Nanobody design against mini-ribonuclease 3

The target is mini-ribonuclease 3 from Oscillospiraceae: MNLENNNPKLISPLTLAFVGDGVYDLLVRKYLVNHHDLHVGELNKMKVKFVNCKSQAEFAKMLMPILTEEELSIYKRGRNASPKCTPKHGTVGDYHSATGFEALFGFLYLKGETDRIETLFNKIVESREITE

The starting nanobody, numbered sequentially along its chain: QVQLQESGGGLVQPGGSLRLSCAASGDVDSINAMGWYRQSPGKQRELVATIDFLGRTNHVYSVKGRFTISRENAKNAWYLQMNSLKPEDTGVYYCHADKLLSPSSWGQGTQVTVSS

This is the structural model for those sequences.
Amino acid sequence: MNLENNNPKLISPLTLAFVGDGVYDLLVRKYLVNHHDLHVGELNKMKVKFVNCKSQAEFAKMLMPILTEEELSIYKRGRNASPKCTPKHGTVGDYHSATGFEALFGFLYLKGETDRIETLFNKIVESREITE
Amino acid sequence: QVQLQESGGGLVQPGGSLRLSCAASGDVDSINAMGWYRQSPGKQRELVATIDFLGRTNHVYSVKGRFTISRENAKNAWYLQMNSLKPEDTGVYYCHADKLLSPSSWGQGTQVTVSS
């Protein structure tokens, strides 16, 4: 109930990322099931390619030029919070970008901007289909 | 929101052809897949063909080889080319925009009648 009546930009970036992790995971799962007739083990392997922190950082960089000022602010707040992933090697920005990525999706979901979420997700899938 | 409007229906003789058009407006970039459905008199609405946002198509067995779904990205338009029409293809044809999280959208339908 509070989610529909709250101002989601007042929610902490880690809480937004908590929600966004689930939202993004559901989008990936529905996409994969809609487009692949595979056993669940193979679907999980494909899902990992979309949800790992390195991939989320790459997607965040690709999306950044098309984000609104508000969306970019939410992403940056999440990026500046505690990192969710610690890969062995990589840039500091890559470590933090996954949290910003998830916070963005959590924010849009709690704001009720489901069409915007789907637009951003379609661009993510498009980027992988072109490069793969 | 996505708004859909069909056109191109009409009366045609068996063996004839029609091309249905579906124009989309609004949040068109949120569409995950488009479909054509049809509803024959006294029957439930049924799937005819789909095309996803990457261009992958699927056609039900009864229309395979006769109907072709396609898209024109520049016009935000989708088409159903219907060849070798049969009386059993008679019905109201609906354009459908599917999404992953949001409710889908339907057009109002266009009548196709195949009769001698």

All structures and binding effects here are computed estimates, untested by experiment.

1. S30N, in CDR1, came out behind the starting design in the prediction. Ser30 had rested against the target's Asp115 and made a backbone hydrogen bond to its Thr119. Asparagine is longer and also polar, but the candidate could not be placed reliably, leaving the cause unclear.

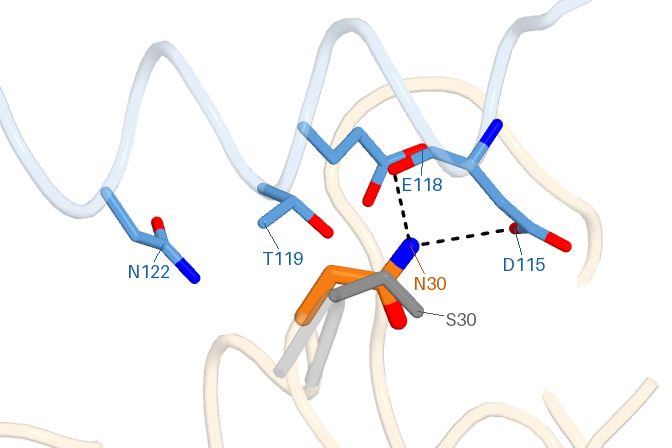
S30N near the target's Asp115, Glu118 and Thr119, with the old side chain gray, the new one orange and target residues blue. Only one of the repeated predictions is pictured each time, with dashes for its possible hydrogen bonds; the text goes by what most predictions agree on, which may be fewer bonds.

2. Predicted binding was weaker with the CDR3 changes L100I and S102T. Leu100 had nestled among the target's Leu27, Lys30, Tyr31 and Phe121, while Ser102 hydrogen-bonded to its Thr114 and Glu118. No dependable complex emerged. Both replacements branch close to the backbone, and either might have crowded the loop.

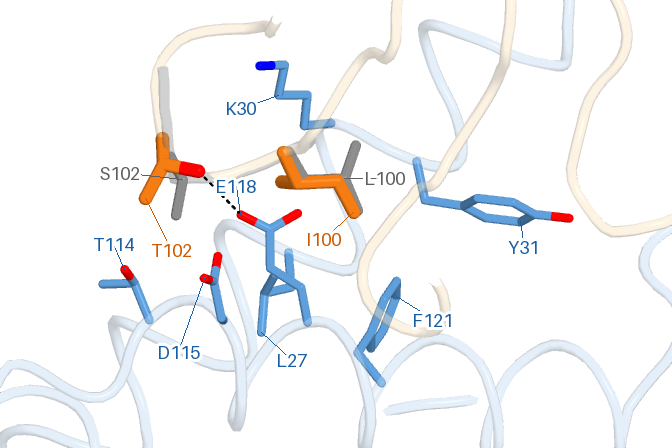
L100I and S102T with the target's Leu27, Tyr31, Thr114, Glu118 and Phe121.

3. S30A with F53D underperformed in silico, and its placement was uncertain. Alanine removed the hydroxyl at binder position 30. In CDR2, aspartate replaced a ring that had lain against the target's Asn122 and Val125. A charge would plausibly suit that valine poorly, though neither change was isolated.

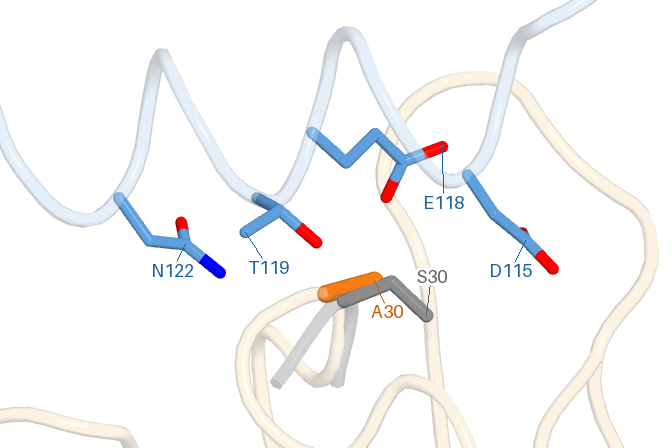
S30A near the target's Asp115, Glu118 and Thr119.

4. S102N was predicted to be tolerated, with no clear gain. The longer amide kept serine's hydrogen bonds to the target's Thr114 and Glu118 and also reached its Asp115. Meanwhile, the binder's Asp52 lost its hydrogen bond to the target's His35, perhaps offsetting any benefit. The starting design stayed in place.

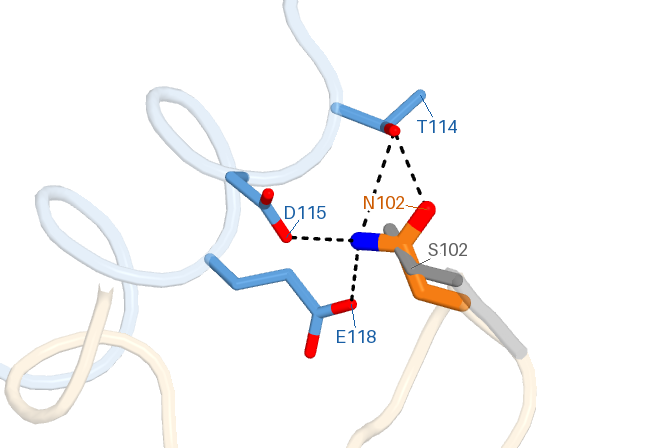
S102N beside the target's Thr114, Asp115 and Glu118.

5. With L101E, in CDR3, the candidate came out behind in the prediction. Leu101 had touched the target's Leu26, Leu27, Ile117 and Glu118. The variant found no trustworthy binding position, probably because a carboxylate fits badly among greasy side chains and next to another acid.

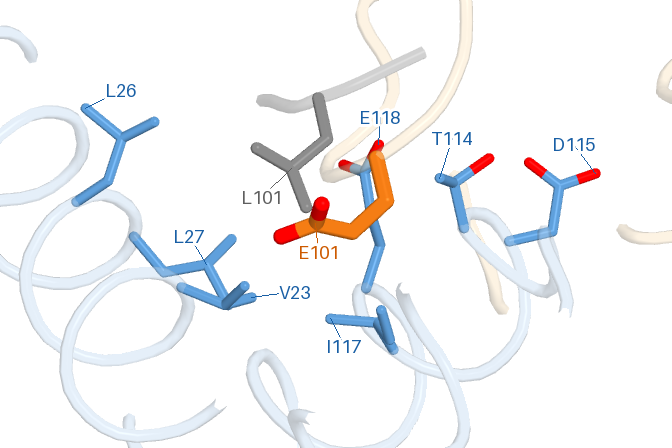
L101E overlaid on the earlier design's pose, near the target's Leu26, Leu27, Ile117 and Glu118.

6. K99Y, in CDR3, outperformed the starting design in silico and became the best design so far. Lys99 had formed a salt bridge with the target's Asp115 and leaned on its Glu118, whereas tyrosine only grazed Glu118. The binder's Leu101 shifted from the target's Ile117 to its Thr114. In CDR2, Asp52 lost its hydrogen bond to the target's His35, and Arg56 its salt bridge to the target's Glu129. These contacts do not explain the gain.

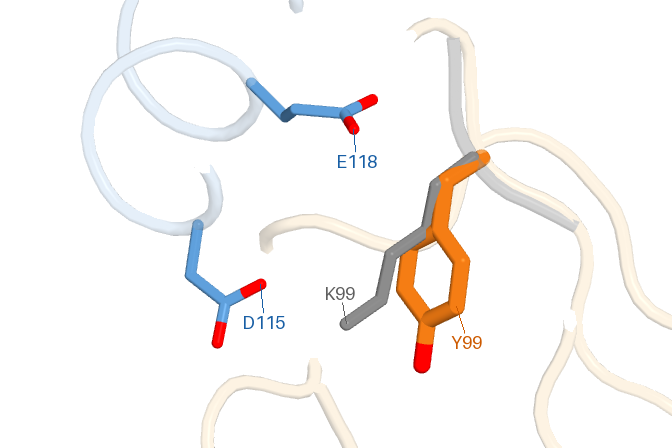
K99Y beside the target's Asp115 and Glu118.

7. Combining F53Y and Y99W was predicted to be highly damaging. Phe53 had covered the target's Asn122, Val125 and Glu126, and Tyr99 had skimmed its Glu118. Either the added hydroxyl or the larger ring might have disturbed the fit, but the modeled complex was too uncertain to tell.

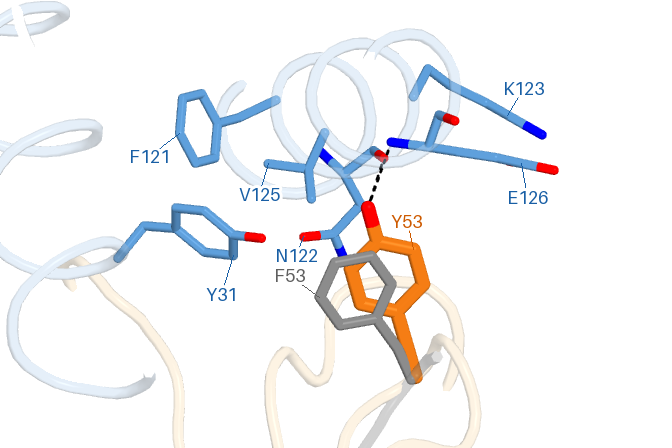
F53Y among the target's Tyr31, Asn122, Val125 and Glu126.

8. Y99F plus L101H fell far behind in the prediction, with no reliable binding arrangement. Phenylalanine removed the hydroxyl from a residue that made little contact. Histidine put a polar ring where leucine had met the target's Leu27, Thr114 and Glu118. The leucine seems the likelier loss, although the pair cannot establish that.

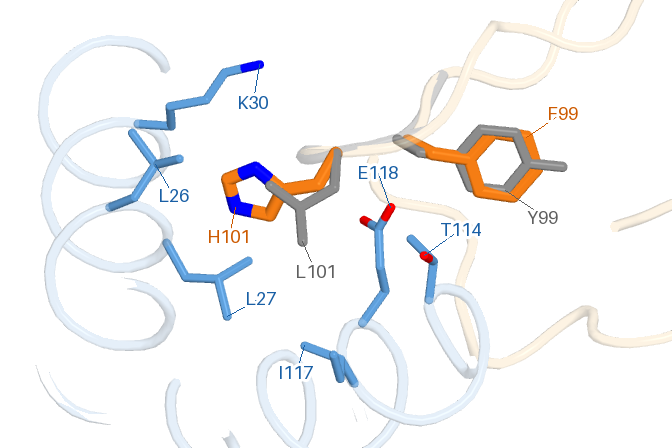
Y99F and L101H overlaid on the earlier design's pose, near the target's Leu27, Thr114 and Glu118.

9. D29F, in CDR1, left predicted binding about the same and was not kept. Like aspartate, phenylalanine lay against the target's Thr119 and made a backbone hydrogen bond to its Asn122. That bond needs no particular side chain, which may be why so different a residue could stand in.

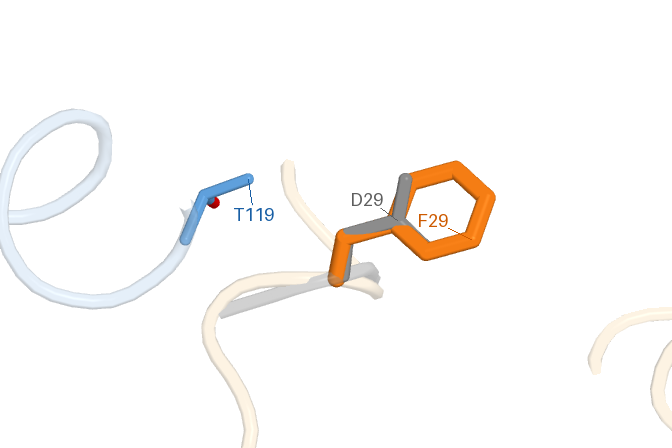
D29F next to the target's Thr119.

10. Predicted binding was much weaker with L100R and L101I together, and the binder could not be placed with confidence. Arginine brought a positive charge to a largely hydrophobic patch bordered by the target's Lys30. Isoleucine reshaped the side chain that had touched the target's Leu27 and Glu118. Either could have unseated CDR3.

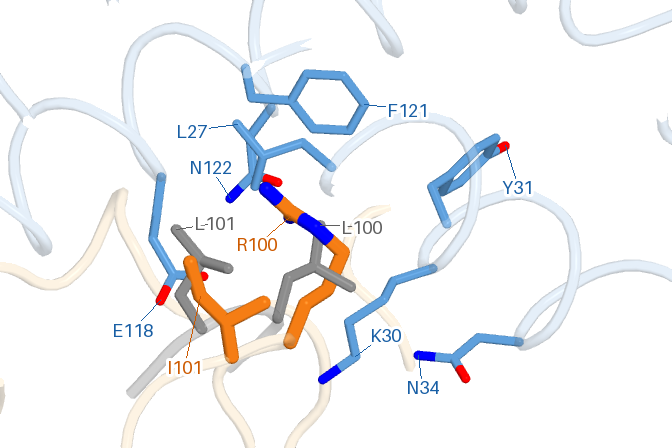
L100R and L101I overlaid on the earlier design's pose, near the target's Leu27, Lys30, Tyr31 and Phe121.

11. S102N, now alongside Tyr99, came out ahead in the prediction and was carried forward. Serine had been hydrogen-bonding only to the target's Glu118. Asparagine kept the backbone bond there and linked its amide to the target's Thr114 and Asp115. The binder's Asp52 and Leu101 also regained their contacts with the target's His35 and Ile117, respectively. The same change had been neutral alongside Lys99, so its value apparently depended on the surrounding residues.

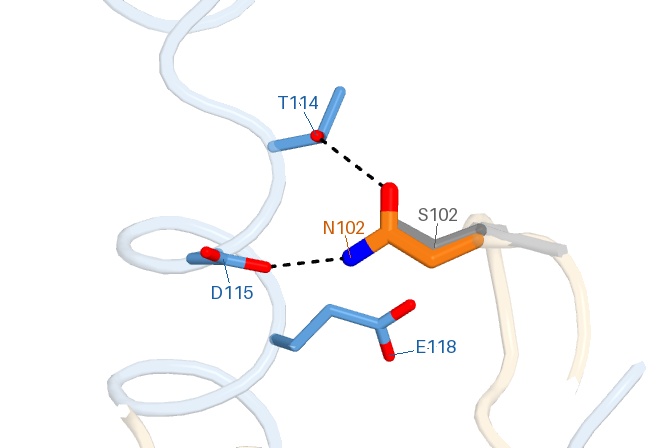
S102N with the target's Thr114, Asp115 and Glu118.

12. The CDR1 pair D27S and S30N was predicted to be advantageous, and both joined the best design so far. Asp27 had sat close to the like charge of the target's Asp115, whereas serine made no lasting contact. Ser30 had merely touched the target's Asp115 and Glu118, but asparagine hydrogen-bonded to both and reached its Thr119. Backbone bonds from the binder's Gln1 and Leu100 to those two acids were lost.

Less repulsion and better hydrogen bonding could both have helped. S30N alone had fared worse in the starting design, but positions 99 and 102 had also changed since then, so the difference cannot be credited to D27S alone.

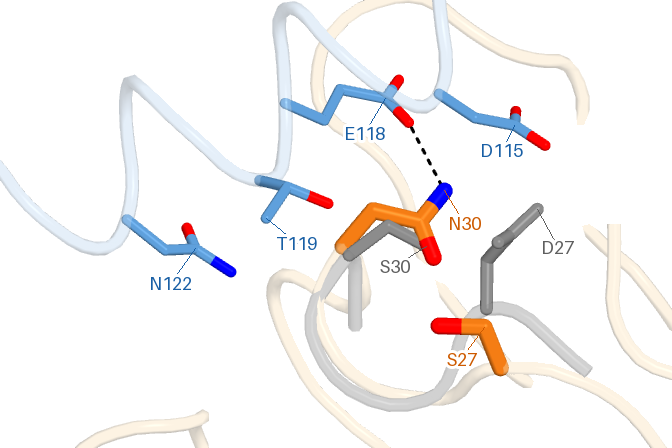
D27S and S30N near the target's Asp115, Glu118 and Thr119.

13. N30T with F53Y underperformed badly in silico. Threonine still touched the target's Asp115 and Glu118 but lacked asparagine's hydrogen bonds to them, and the binder's Asn102 also lost a hydrogen bond to Glu118. Tyr53 bonded to the backbone of the target's Glu126 while giving up contact with its Asn122. New hydrogen bonds from the binder's Gln1, Ser27 and Asp29 evidently did not compensate. The weakened grip on Glu118 may have mattered, but either change could be responsible.

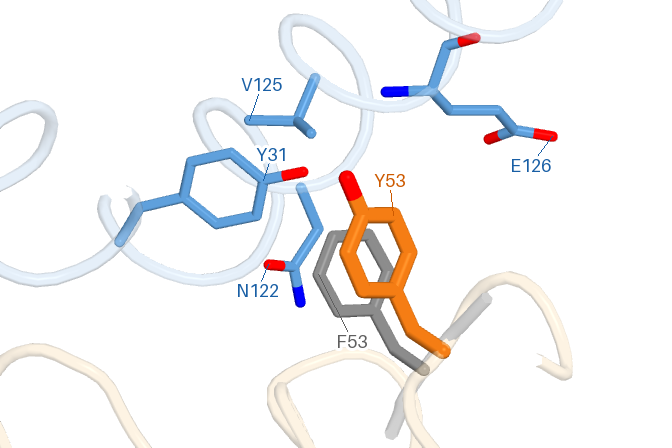
F53Y with the target's Tyr31, Asn122, Val125 and Glu126.

14. N30E alone made predicted binding much weaker and left the binder's placement unresolved. Asparagine had hydrogen-bonded to the target's Asp115 and Glu118. Glutamate normally cannot donate such bonds, and its charge probably repelled both acids.

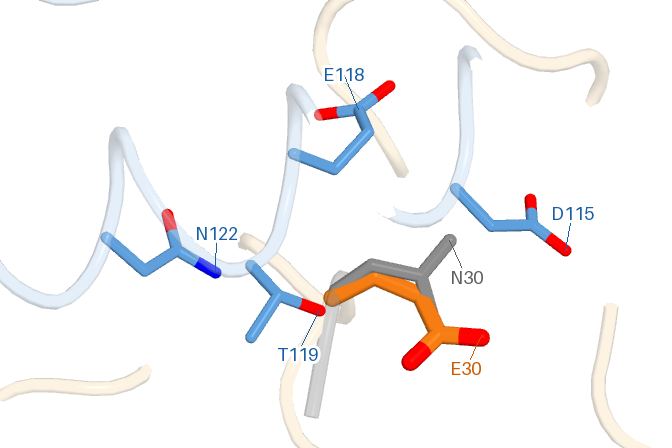
N30E near the target's Asp115, Glu118 and Thr119.

15. D52S, in CDR2, came out roughly level in the prediction and was not adopted. Aspartate had pressed against and hydrogen-bonded to the target's His35, which the shorter serine only brushed. The binder's Arg56 also lost hydrogen bonds to the target's Tyr31 and His35, suggesting that this polar cluster contributed little.

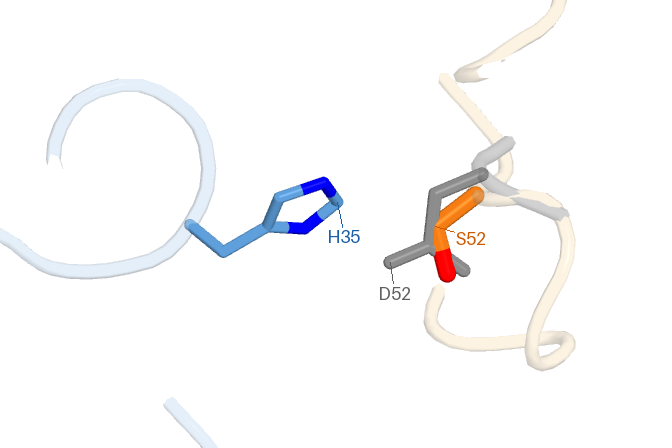
D52S beside the target's His35.

16. D29N was predicted to be severely damaging. Aspartate's backbone hydrogen bond to the target's Asn122 disappeared, and asparagine made only glancing contact with that residue and the target's Thr119. The binder's Arg56 regained its salt bridge to the target's Glu129. Because uncharged phenylalanine had been tolerated here, the lost backbone bond is a likelier explanation than the lost charge.

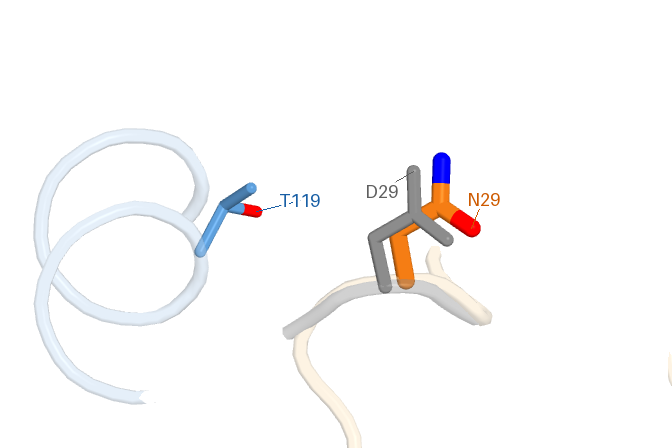
D29N next to the target's Thr119.

17. D29E with L101I came out far behind in the prediction, without a dependable complex. Glutamate lengthened the residue whose backbone had held the target's Asn122. Isoleucine moved the branch point of a side chain fitted against the target's Leu27, Thr114, Ile117 and Glu118. Both candidates carrying L101I fared poorly, but each included another change.

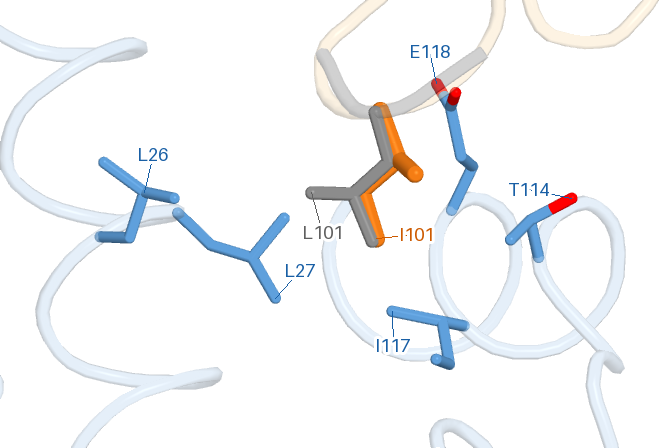
L101I among the target's Leu27, Thr114, Ile117 and Glu118.

The best design overall was candidate 12, carrying D27S, S30N, K99Y and S102N. It came out far ahead of the starting nanobody in the prediction, with a confidently modeled interface.

Its sequence: QVQLQESGGGLVQPGGSLRLSCAASGSVDNINAMGWYRQSPGKQRELVATIDFLGRTNHVYSVKGRFTISRENAKNAWYLQMNSLKPEDTGVYYCHADYLLNPSSWGQGTQVTVSS

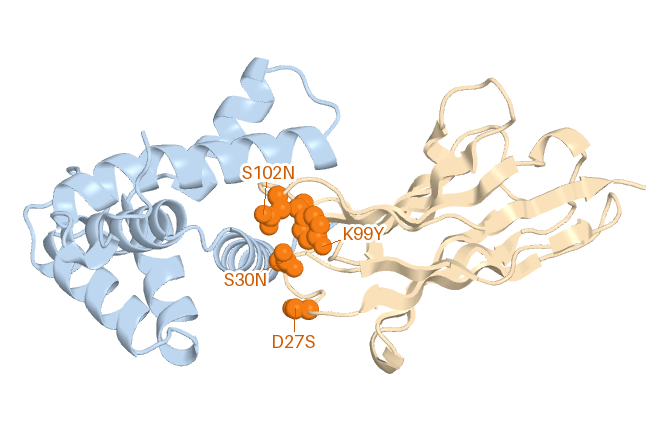
The final complex, with the target pale blue, the binder pale orange and side chains that differ from the start as orange spheres.

On this target, the predictions favor a hydrophobic anchor beside neutral hydrogen-bonding groups. The binder's Leu100 and Leu101 supply the anchor, against the target's Leu27, Tyr31, Ile117 and Phe121. Every candidate that replaced either leucine did worse, although only L101E was tried alone. The binder's Phe53 covers the target's Tyr31, Asn122 and Val125, and its replacements, always paired with other changes, never came out ahead.

Around the target's Asp115 and Glu118, the predictions favor asparagine at binder positions 30 and 102, in combination with Ser27 and Tyr99. Tyrosine was preferred to lysine at 99 even at the cost of a salt bridge. Binder position 29 appears to need its backbone bond to the target's Asn122, which aspartate and phenylalanine both preserved, while position 52 tolerated serine. The clearest things to avoid, by these predictions, are glutamate at binder position 30 or 101 and asparagine at 29.